Engineer: The target is a secretion system C-terminal sorting domain-containing protein from Bacteroidota.

Target sequence: MSASAMNVMSAKFRIFVLMKNSLNRFGALLGIVFCGVGSLLAQGFELENGKAEHTFYPNADMPVDCTIHFKNIKKSPIVFAYEKVIVDFPTVWDVSFCDNRNCFASFLDKDTMAKVAPNGEASLKITVFPNGKADTAVVKYALWDYDNPSDRDTITWNIYIRWGAETKTWITEAVQVYPNPVVDVLNVSDLGNAAFDVVDSKGAVVKNTAPIDGRMDVSELAAGLYFIRCQSVGKVQTISFVKK

Starting binder: DMPKAFIEFDYNDNEEDLEEVLRAAVKVQDAIKGVVMMRIKLPDGTIIYIMIRQIGDKVRVEVWHEGEKYLDEIVPLEEAYNKLLNKVLEILS

Predicted structure:
Amino acid sequence: MSASAMNVMSAKFRIFVLMKNSLNRFGALLGIVFCGVGSLLAQGFELENGKAEHTFYPNADMPVDCTIHFKNIKKSPIVFAYEKVIVDFPTVWDVSFCDNRNCFASFLDKDTMAKVAPNGEASLKITVFPNGKADTAVVKYALWDYDNPSDRDTITWNIYIRWGAETKTWITEAVQVYPNPVVDVLNVSDLGNAAFDVVDSKGAVVKNTAPIDGRMDVSELAAGLYFIRCQSVGKVQTISFVKK
Amino acid sequence: DMPKAFIEFDYNDNEEDLEEVLRAAVKVQDAIKGVVMMRIKLPDGTIIYIMIRQIGDKVRVEVWHEGEKYLDEIVPLEEAYNKLLNKVLEILS
């Protein structure tokens, strides 16, 4: 009920709501990256493949889970704790961040996890909603055994999203746009209420909308070459226009 | 920035629970006028992703499963529930 993040739990599902004021801490990143080699033996827990740094190559056209796993190798339970070190993450991407207990609609500063039994596994998961934007992110969290803080590592997500070269199909003849070049209002034939992206020459989505009465206001776009990308079942259609 | 919510749901073949969570997602979107993201885990271990994003007085509804986008439309909020439910049921069939 506050303006900050809160969890709403149901017996059947979990809802996590983040209000504006708890999102986006611009320019004031606290902290220095730990450049240490991690624990010599990582005695209480073991990172996936023994690696603190994990790299993900998701597709720009769809949401994706980027999960780092770790295992309790003690004979007693571990409560893991984590703390944000670096979040270098595009503001046009949407995100959820999950531990083994809760999910959040933003990167949480610090928390503890549900107890992990001996030989049990846990994870921290970033779900990226890239909104068609190719970009990169680096996210670092300190992870430690709450009761044994010297059992500590910094885990890293490197996330590299390329715009949909592997999934893109180009068809240019079904939809017509005019005038081309256009100043303020582009007429777009035959899309009905279908949503489409306007993509700039670098592949970035600059507008996500549908026509109103067959027209689209492009007055806010900078001069340049643009593409309308629309998708029907199994097929991407792309029509270019020049904004002047 | 728009207000955001995230809904996680494990579907276990109970359609009433699916209907309930989708109604909740639409109600949350109506309340926050922002972005509602969903992650629905299916019994086969695959994931349905949903996004509901406010666009003026309407919403953009998107559904993905297994690398394919099954829905991407801008509709009045009152149509969002049926669009989402029908598409999720189509994926499940």
């Amino acid at each position: 009920m506050s303006a900050s993040a809160m969890n709403v739990m149901s017996a059947k599902f979990r809802i996590f709501v983040l209000m504006k004021n708890s999102l986006n801490r611009f320019g004031a990143l606290l902290g220095i990256v730990f450049c240490g080699v991690g624990s010599l033996l990582a005695q209480g827990f073991e990172l996936e493949n023994g690696k603190a740094e994990h790299t993900f190559y998701p597709n720009a056209d769809m949401p994706v889970d980027c999960t780092i796993h770790f295992k309790n190798i003690k004979k007693s339970p571990i409560v893991f704790a984590y703390e944000k070190v670096i979040v270098d993450f595009p503001t046009v991407w949407d995100v959820s961040f999950c531990d083994n207990r809760n999910c959040f609609a933003s990167f949480l500063d610090k928390d503890t996890m549900a107890k992990v039994a001996p030989n049990g596994e846990a994870s921290l998961k970033i779900t990226v909603f890239p909104n068609g934007k190719a970009d990169t992110a680096v996210v670092k969290y300190a992870l430690w055994d709450y009761d044994n803080p010297s059992d500590r590592d910094t885990i890293t997500w490197n996330i590299y999203i390329r715009w949909g070269a592997e999934t893109k199909t180009w068809i240019t003849e079904a939809v017509q746009v005019y005038p081309n070049p256009v100043v303020d209002v582009l007429n777009v034939s035959d899309l009905g209420n279908a949503a489409f992206d306007v993509v700039d020459s670098k592949g970035a989505v600059v507008k996500n909308t549908a026509p109103i009465d067959g027209r689209m206001d492009v007055s806010e776009l900078a001069a340049g070459l643009y593409f309308i990308r629309c998708q029907s079942v199994g097929k991407v259609q792309t029509i270019s226009f020049v904004k002047k | 920035d728009m207000p955001k919510a995230f809904i996680e749901f494990d579907y276990n073949d109970n359609e009433e629970d699916l209907e309930e969570v989708l109604r909740a997602a639409v109600k949350v979107q109506d309340a926050i006028k922002g972005v509602v993201m969903m992650r629905i885990k299916l019994p086969d271990g695959t994931i349905i992703y949903i996004m509901i994003r406010q666009i003026g007085d309407k919403v953009r509804v998107e559904v993905w499963h297994e690398g394919e986008k099954y829905l991407d439309e801008i509709v009045p909020l009152e149509e969002a529930y049926n669009k989402l439910l029908n598409k999720v049921l189509e994926i499940l069939s």

Analyst: All structures and binding effects here are computed predictions, not measurements.

Engineer: Does the I7M, V28T, V35A variant improve binding?

Analyst: No, a large regression is predicted. Binder I7 and V28 originally pack against target I15, and binder V35 grazes target D94. The variant has no reliable pose, and no single edit can be blamed.

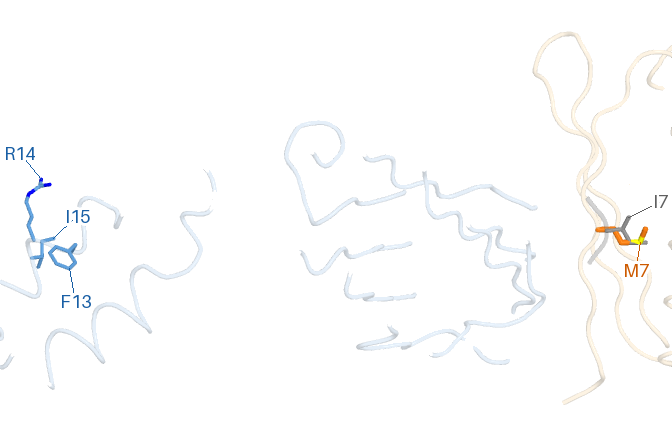
I7M beside target F13, R14 and I15, with the old side chain gray, the new one orange and target residues blue. Here and below, any dashes link polar atoms that lie close in one sampled model; the text follows the consensus of the predictions, so the two can differ.

Engineer: Does D72G lose or gain affinity relative to the current lead?

Analyst: Neither, in the prediction, so the starting design stays. Neither aspartate nor glycine makes steady target contact from this spot on the binder's fifth strand.

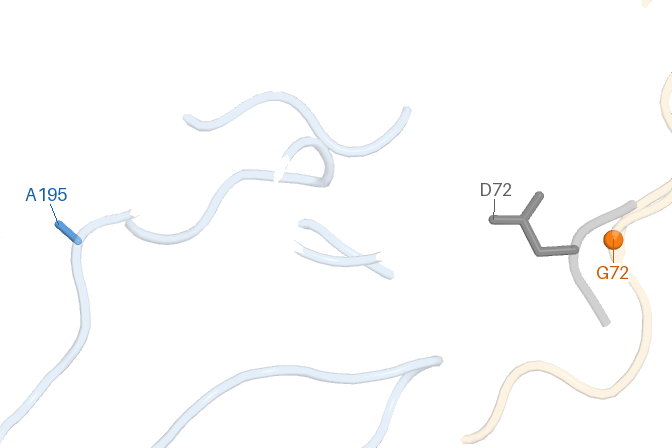
D72G with target A195.

Engineer: Is combining P3L, F9L and R53W harmful or helpful?

Analyst: Predicted to be very harmful. In the current lead, P3 rests on target M19 and F9 on target F13, while R53 forms a salt bridge with target D94 and a hydrogen bond to target N131. No dependable pose emerges afterward, so the cause is unresolved.

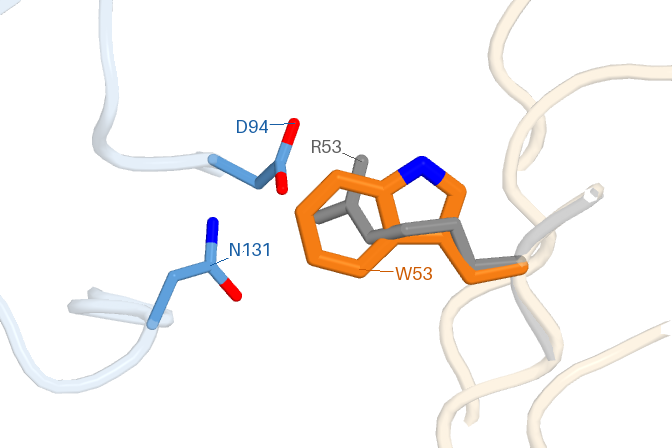
R53W near target D94 and N131, with the variant laid onto the earlier pose.

Engineer: If I introduce E8Q, R53E and I74V, does binding go down?

Analyst: No, predicted binding holds steady, and the current lead stays. Binder E8 gives up its salt bridges to target R14 and K125 and its backbone bond to R14, leaving glutamine only glancing contacts. Binder E53 loses the arginine's contacts, and position 74 has no steady partner either way. New packing of binder E20 on target K12 and binder M51 on target N131 may compensate.

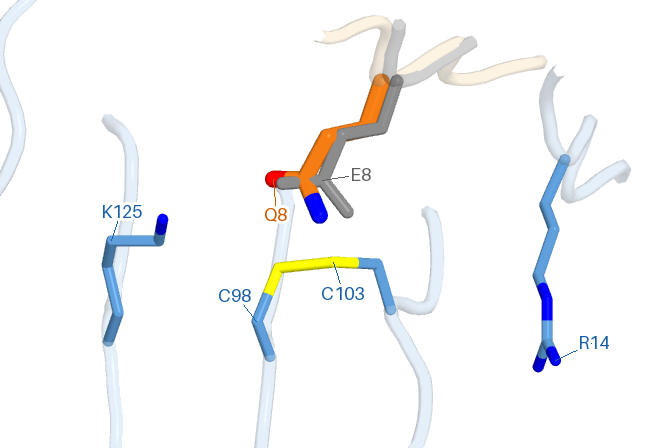
E8Q with target R14, C98, C103 and K125.

Engineer: Do K4W and M37I together improve binding?

Analyst: No, they are predicted to weaken it severely, leaving no credible pose. Binder K4 pairs its charge with target D94 and its backbone with target L18, while binder M37 packs on target D94, V95 and F129. Losing the charge could matter, as could replacing flexible methionine with branched isoleucine.

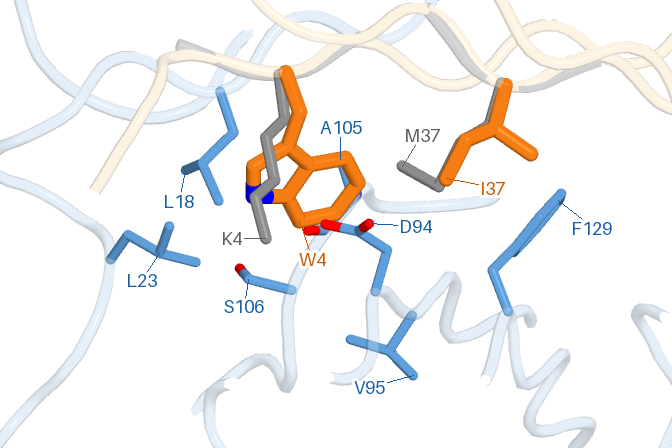
K4W and M37I laid onto the earlier pose, with target residues including L18, D94, V95 and F129.

Engineer: Does M51Q lose or gain affinity?

Analyst: It gains predicted affinity and becomes the current lead. Methionine on the binder's third strand packs against target D94 and F129. Glutamine keeps the F129 contact and adds hydrogen bonds to target D94 and N131. An amide of similar length appears to suit this partly polar patch better.

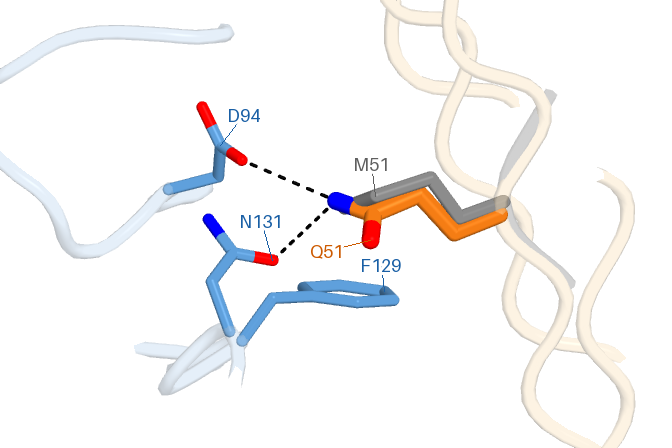
M51Q with target D94, F129 and N131.

Engineer: Is E8D with D17E harmful or helpful?

Analyst: Helpful, by prediction, and both carry forward. The shorter D8 on the binder's first strand packs on target C103, giving up the salt bridge to target K125 and the backbone bond to target R14. On the first helix, E17 still touches target K12 but without the salt bridge. These contacts don't readily explain the gain, and neither edit is isolated.

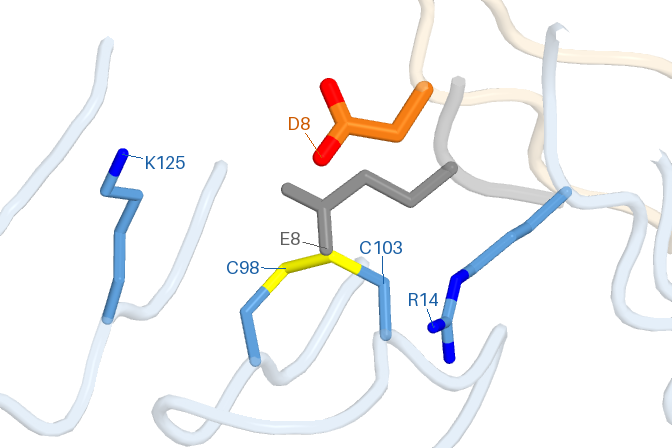
E8D with target R14, C98, C103 and K125.

Engineer: If I introduce V21A, does binding drop?

Analyst: No, it is expected to hold, and the current lead is unchanged. Alanine on the binder's first helix still reaches target F13, so valine's extra bulk seems dispensable. Binder F9 also picks up target K12, and binder R39 hydrogen-bonds to target T127.

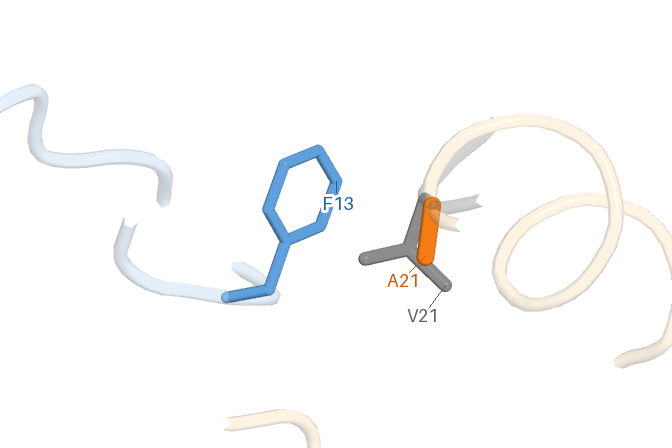
V21A with target F13.

Engineer: Does the K27E, K41N, W64F variant improve binding?

Analyst: Yes, it is a predicted improvement and becomes the current lead. Binder positions 27 and 41 make no steady target contact before or after. On the fourth strand, F64 keeps tryptophan's packing on target M62 and P63, but loses target F129 and the hydrogen bond to target D61's backbone. Binder F6 gains contact with F129 and binder R39 bonds to target T127, while binder V28 leaves target I15. The smaller ring may let its neighbours settle, but the credit belongs to the trio.

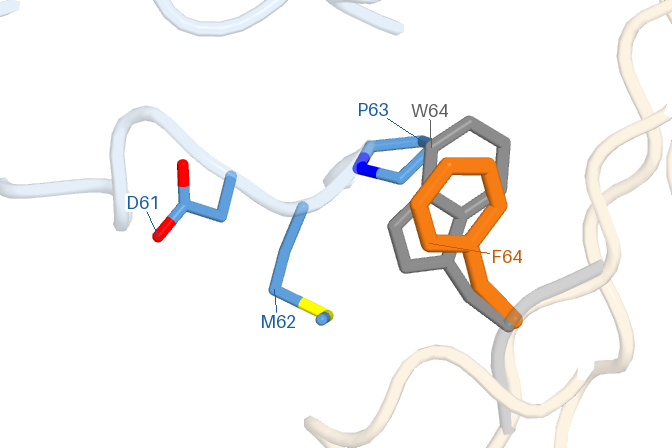
W64F with target D61, M62 and P63, the old binder laid onto the new pose.

Engineer: Does P3M lose or gain affinity?

Analyst: The prediction shows neither, so it isn't kept. Proline in the binder's opening loop has no steady partner at this stage. Methionine reaches target M19, but that contact apparently adds little.

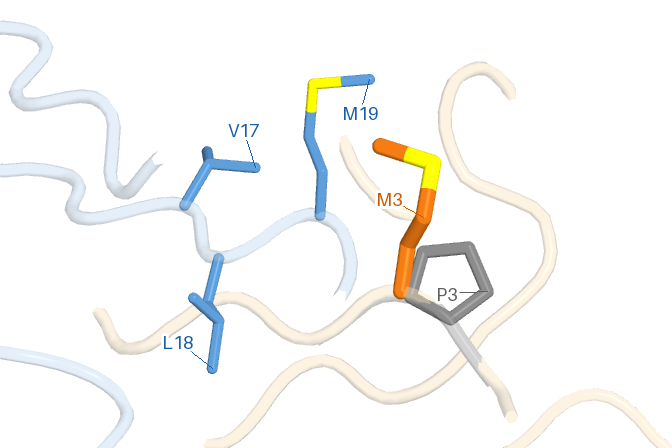
P3M with target V17, L18 and M19.

Engineer: Is I50Y harmful or helpful?

Analyst: Harmful, as modelled. Both side chains only brush target F129, so the contacts don't explain it. Strand side chains alternate in direction, and this one lies between the binder's target-facing Y49 and Q51, so tyrosine might crowd the binder's own core.

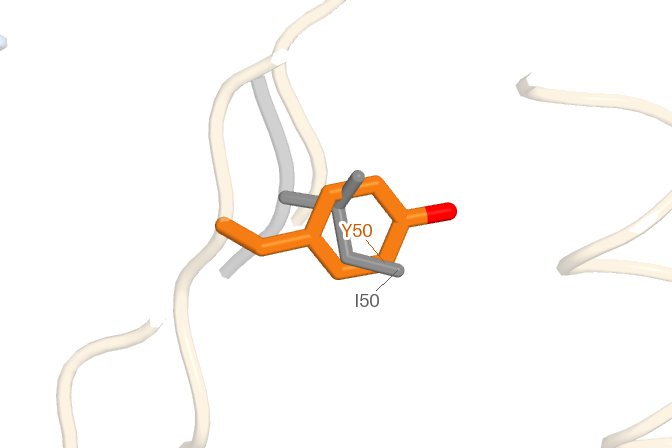
Close-up of I50Y, with no target residue near enough to draw.

Engineer: If I introduce A24E and V35I, does binding go down?

Analyst: No, computed binding is about level, and neither is kept. Binder position 24 goes from no steady contact to packing on target F13, I35 rests more fully than valine on target D94, and binder Y49 gains target M62. Extra contact doesn't guarantee a benefit.

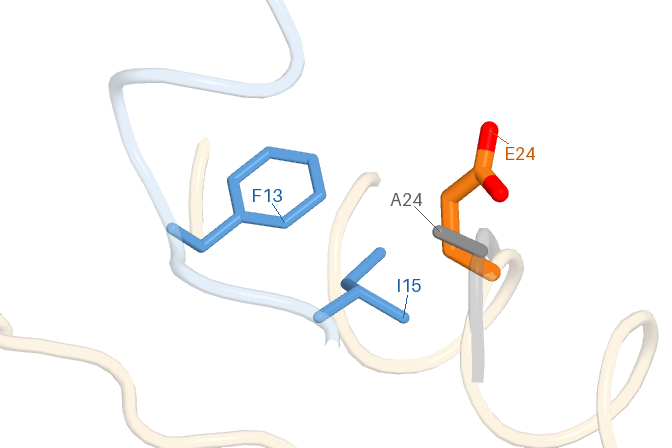
A24E with target F13 and I15.

Engineer: Does the D1E, K4L, Y49W variant improve binding?

Analyst: No, it is predicted to be much worse. Binder position 1 goes from no steady contact to skimming target K20. Binder L4 gains a backbone bond to target L18 and packs on target K20 and A105, but loses the salt bridge to target D94. Binder W49 keeps tyrosine's packing on target P63, D65, T127 and F129 without its hydrogen bond to D65. Elsewhere, binder D8 leaves target C103 and binder V28 regains target I15. Losing polar partners for two target aspartates is a plausible cause.

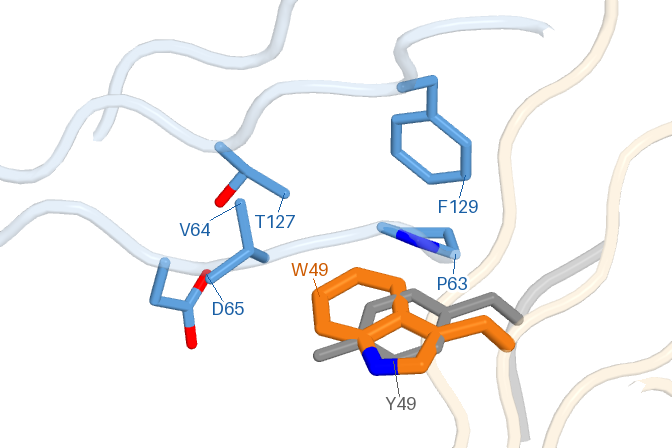
Y49W with target P63, V64, D65, T127 and F129.

Engineer: Does R53G with R60N lose or gain affinity?

Analyst: It loses a great deal of predicted affinity, with no trustworthy pose. Binder R53 engages target D94 and N131, while binder R60 lightly touches target A195 and N208. The variant containing R53E held steady, so lost charge alone is a doubtful explanation. Glycine may loosen the strand, or R60N may contribute.

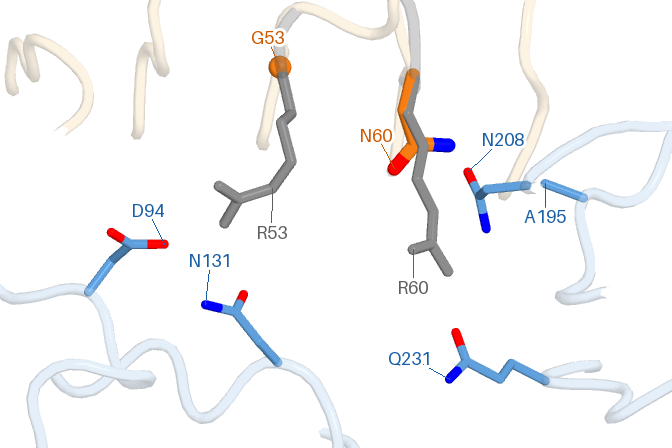
R53G and R60N laid onto the earlier pose, with target D94, N131, A195, N208 and Q231.

Engineer: Is I7Q with I74Y harmful or helpful?

Analyst: Roughly neutral in the prediction, so the current lead stands. Binder position 7 has no steady contact either way, and Y74 loses isoleucine's packing on target A195 and T209. The pose shifts, and binder R39 trades its bond to target T127 for contact with target K125.

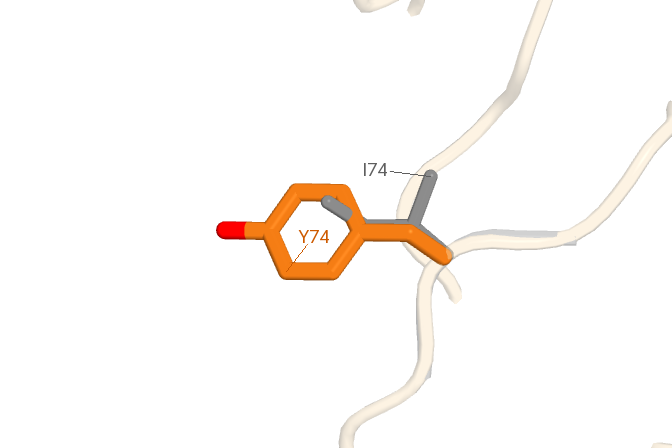
I74Y, with the old binder laid onto the new pose and no target residue near enough to draw.

Engineer: If I introduce I7L alone, does binding drop?

Analyst: No, it is predicted to hold steady, and the edit isn't kept. Neither side chain steadily touches the target from this first-strand position, which fits the tolerance of glutamine there.

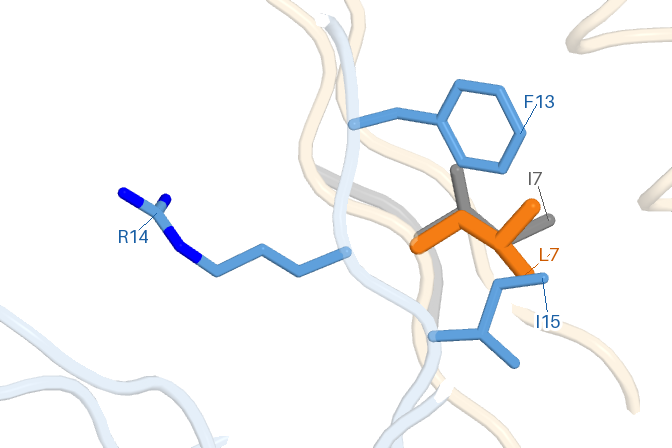
I7L with target F13, R14 and I15.

Engineer: Which design is best overall, and what does this target want?

Analyst: The best carries E8D, D17E, K27E, K41N, M51Q and W64F. It has a confidently modelled interface and is predicted to bind far better than the start.

Final binder: DMPKAFIDFDYNDNEEELEEVLRAAVEVQDAIKGVVMMRINLPDGTIIYIQIRQIGDKVRVEVFHEGEKYLDEIVPLEEAYNKLLNKVLEILS

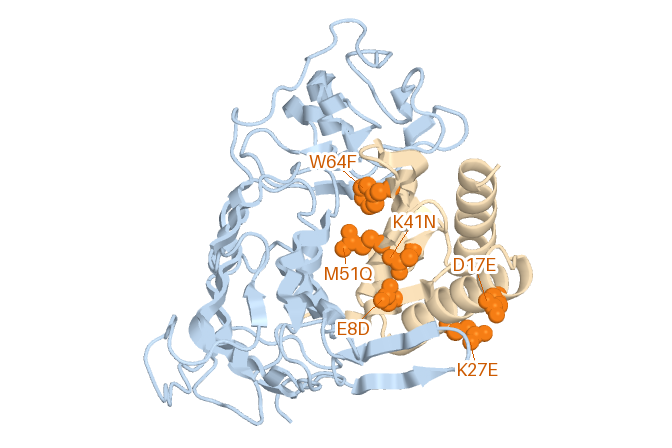
The final complex, target pale blue and binder pale orange, with side chains that differ from the start as orange spheres.

The predictions favor a binder sheet that covers target F129 with hydrophobic side chains while supplying polar partners nearby. Binder F6, M37 and Y49 pack on F129, and the aromatic F64 covers target M62 and P63. The clearest single gain is glutamine at binder position 51, bonding to target D94 and N131. Positively charged binder K4 and R53 also meet D94, while binder R39 and the hydroxyl of Y49 engage target D65. The short binder D8 sits against target C103. Binder D72 and I74 reach target A195, though both appear replaceable.

The predictions argue against tyrosine at binder position 50. Less certainly, because these edits come in combinations, they disfavor hydrophobic replacements for K4, isoleucine at 37, tryptophan at 49, and glycine or tryptophan at 53. Extra packing on target F13 or M19 brings no predicted gain.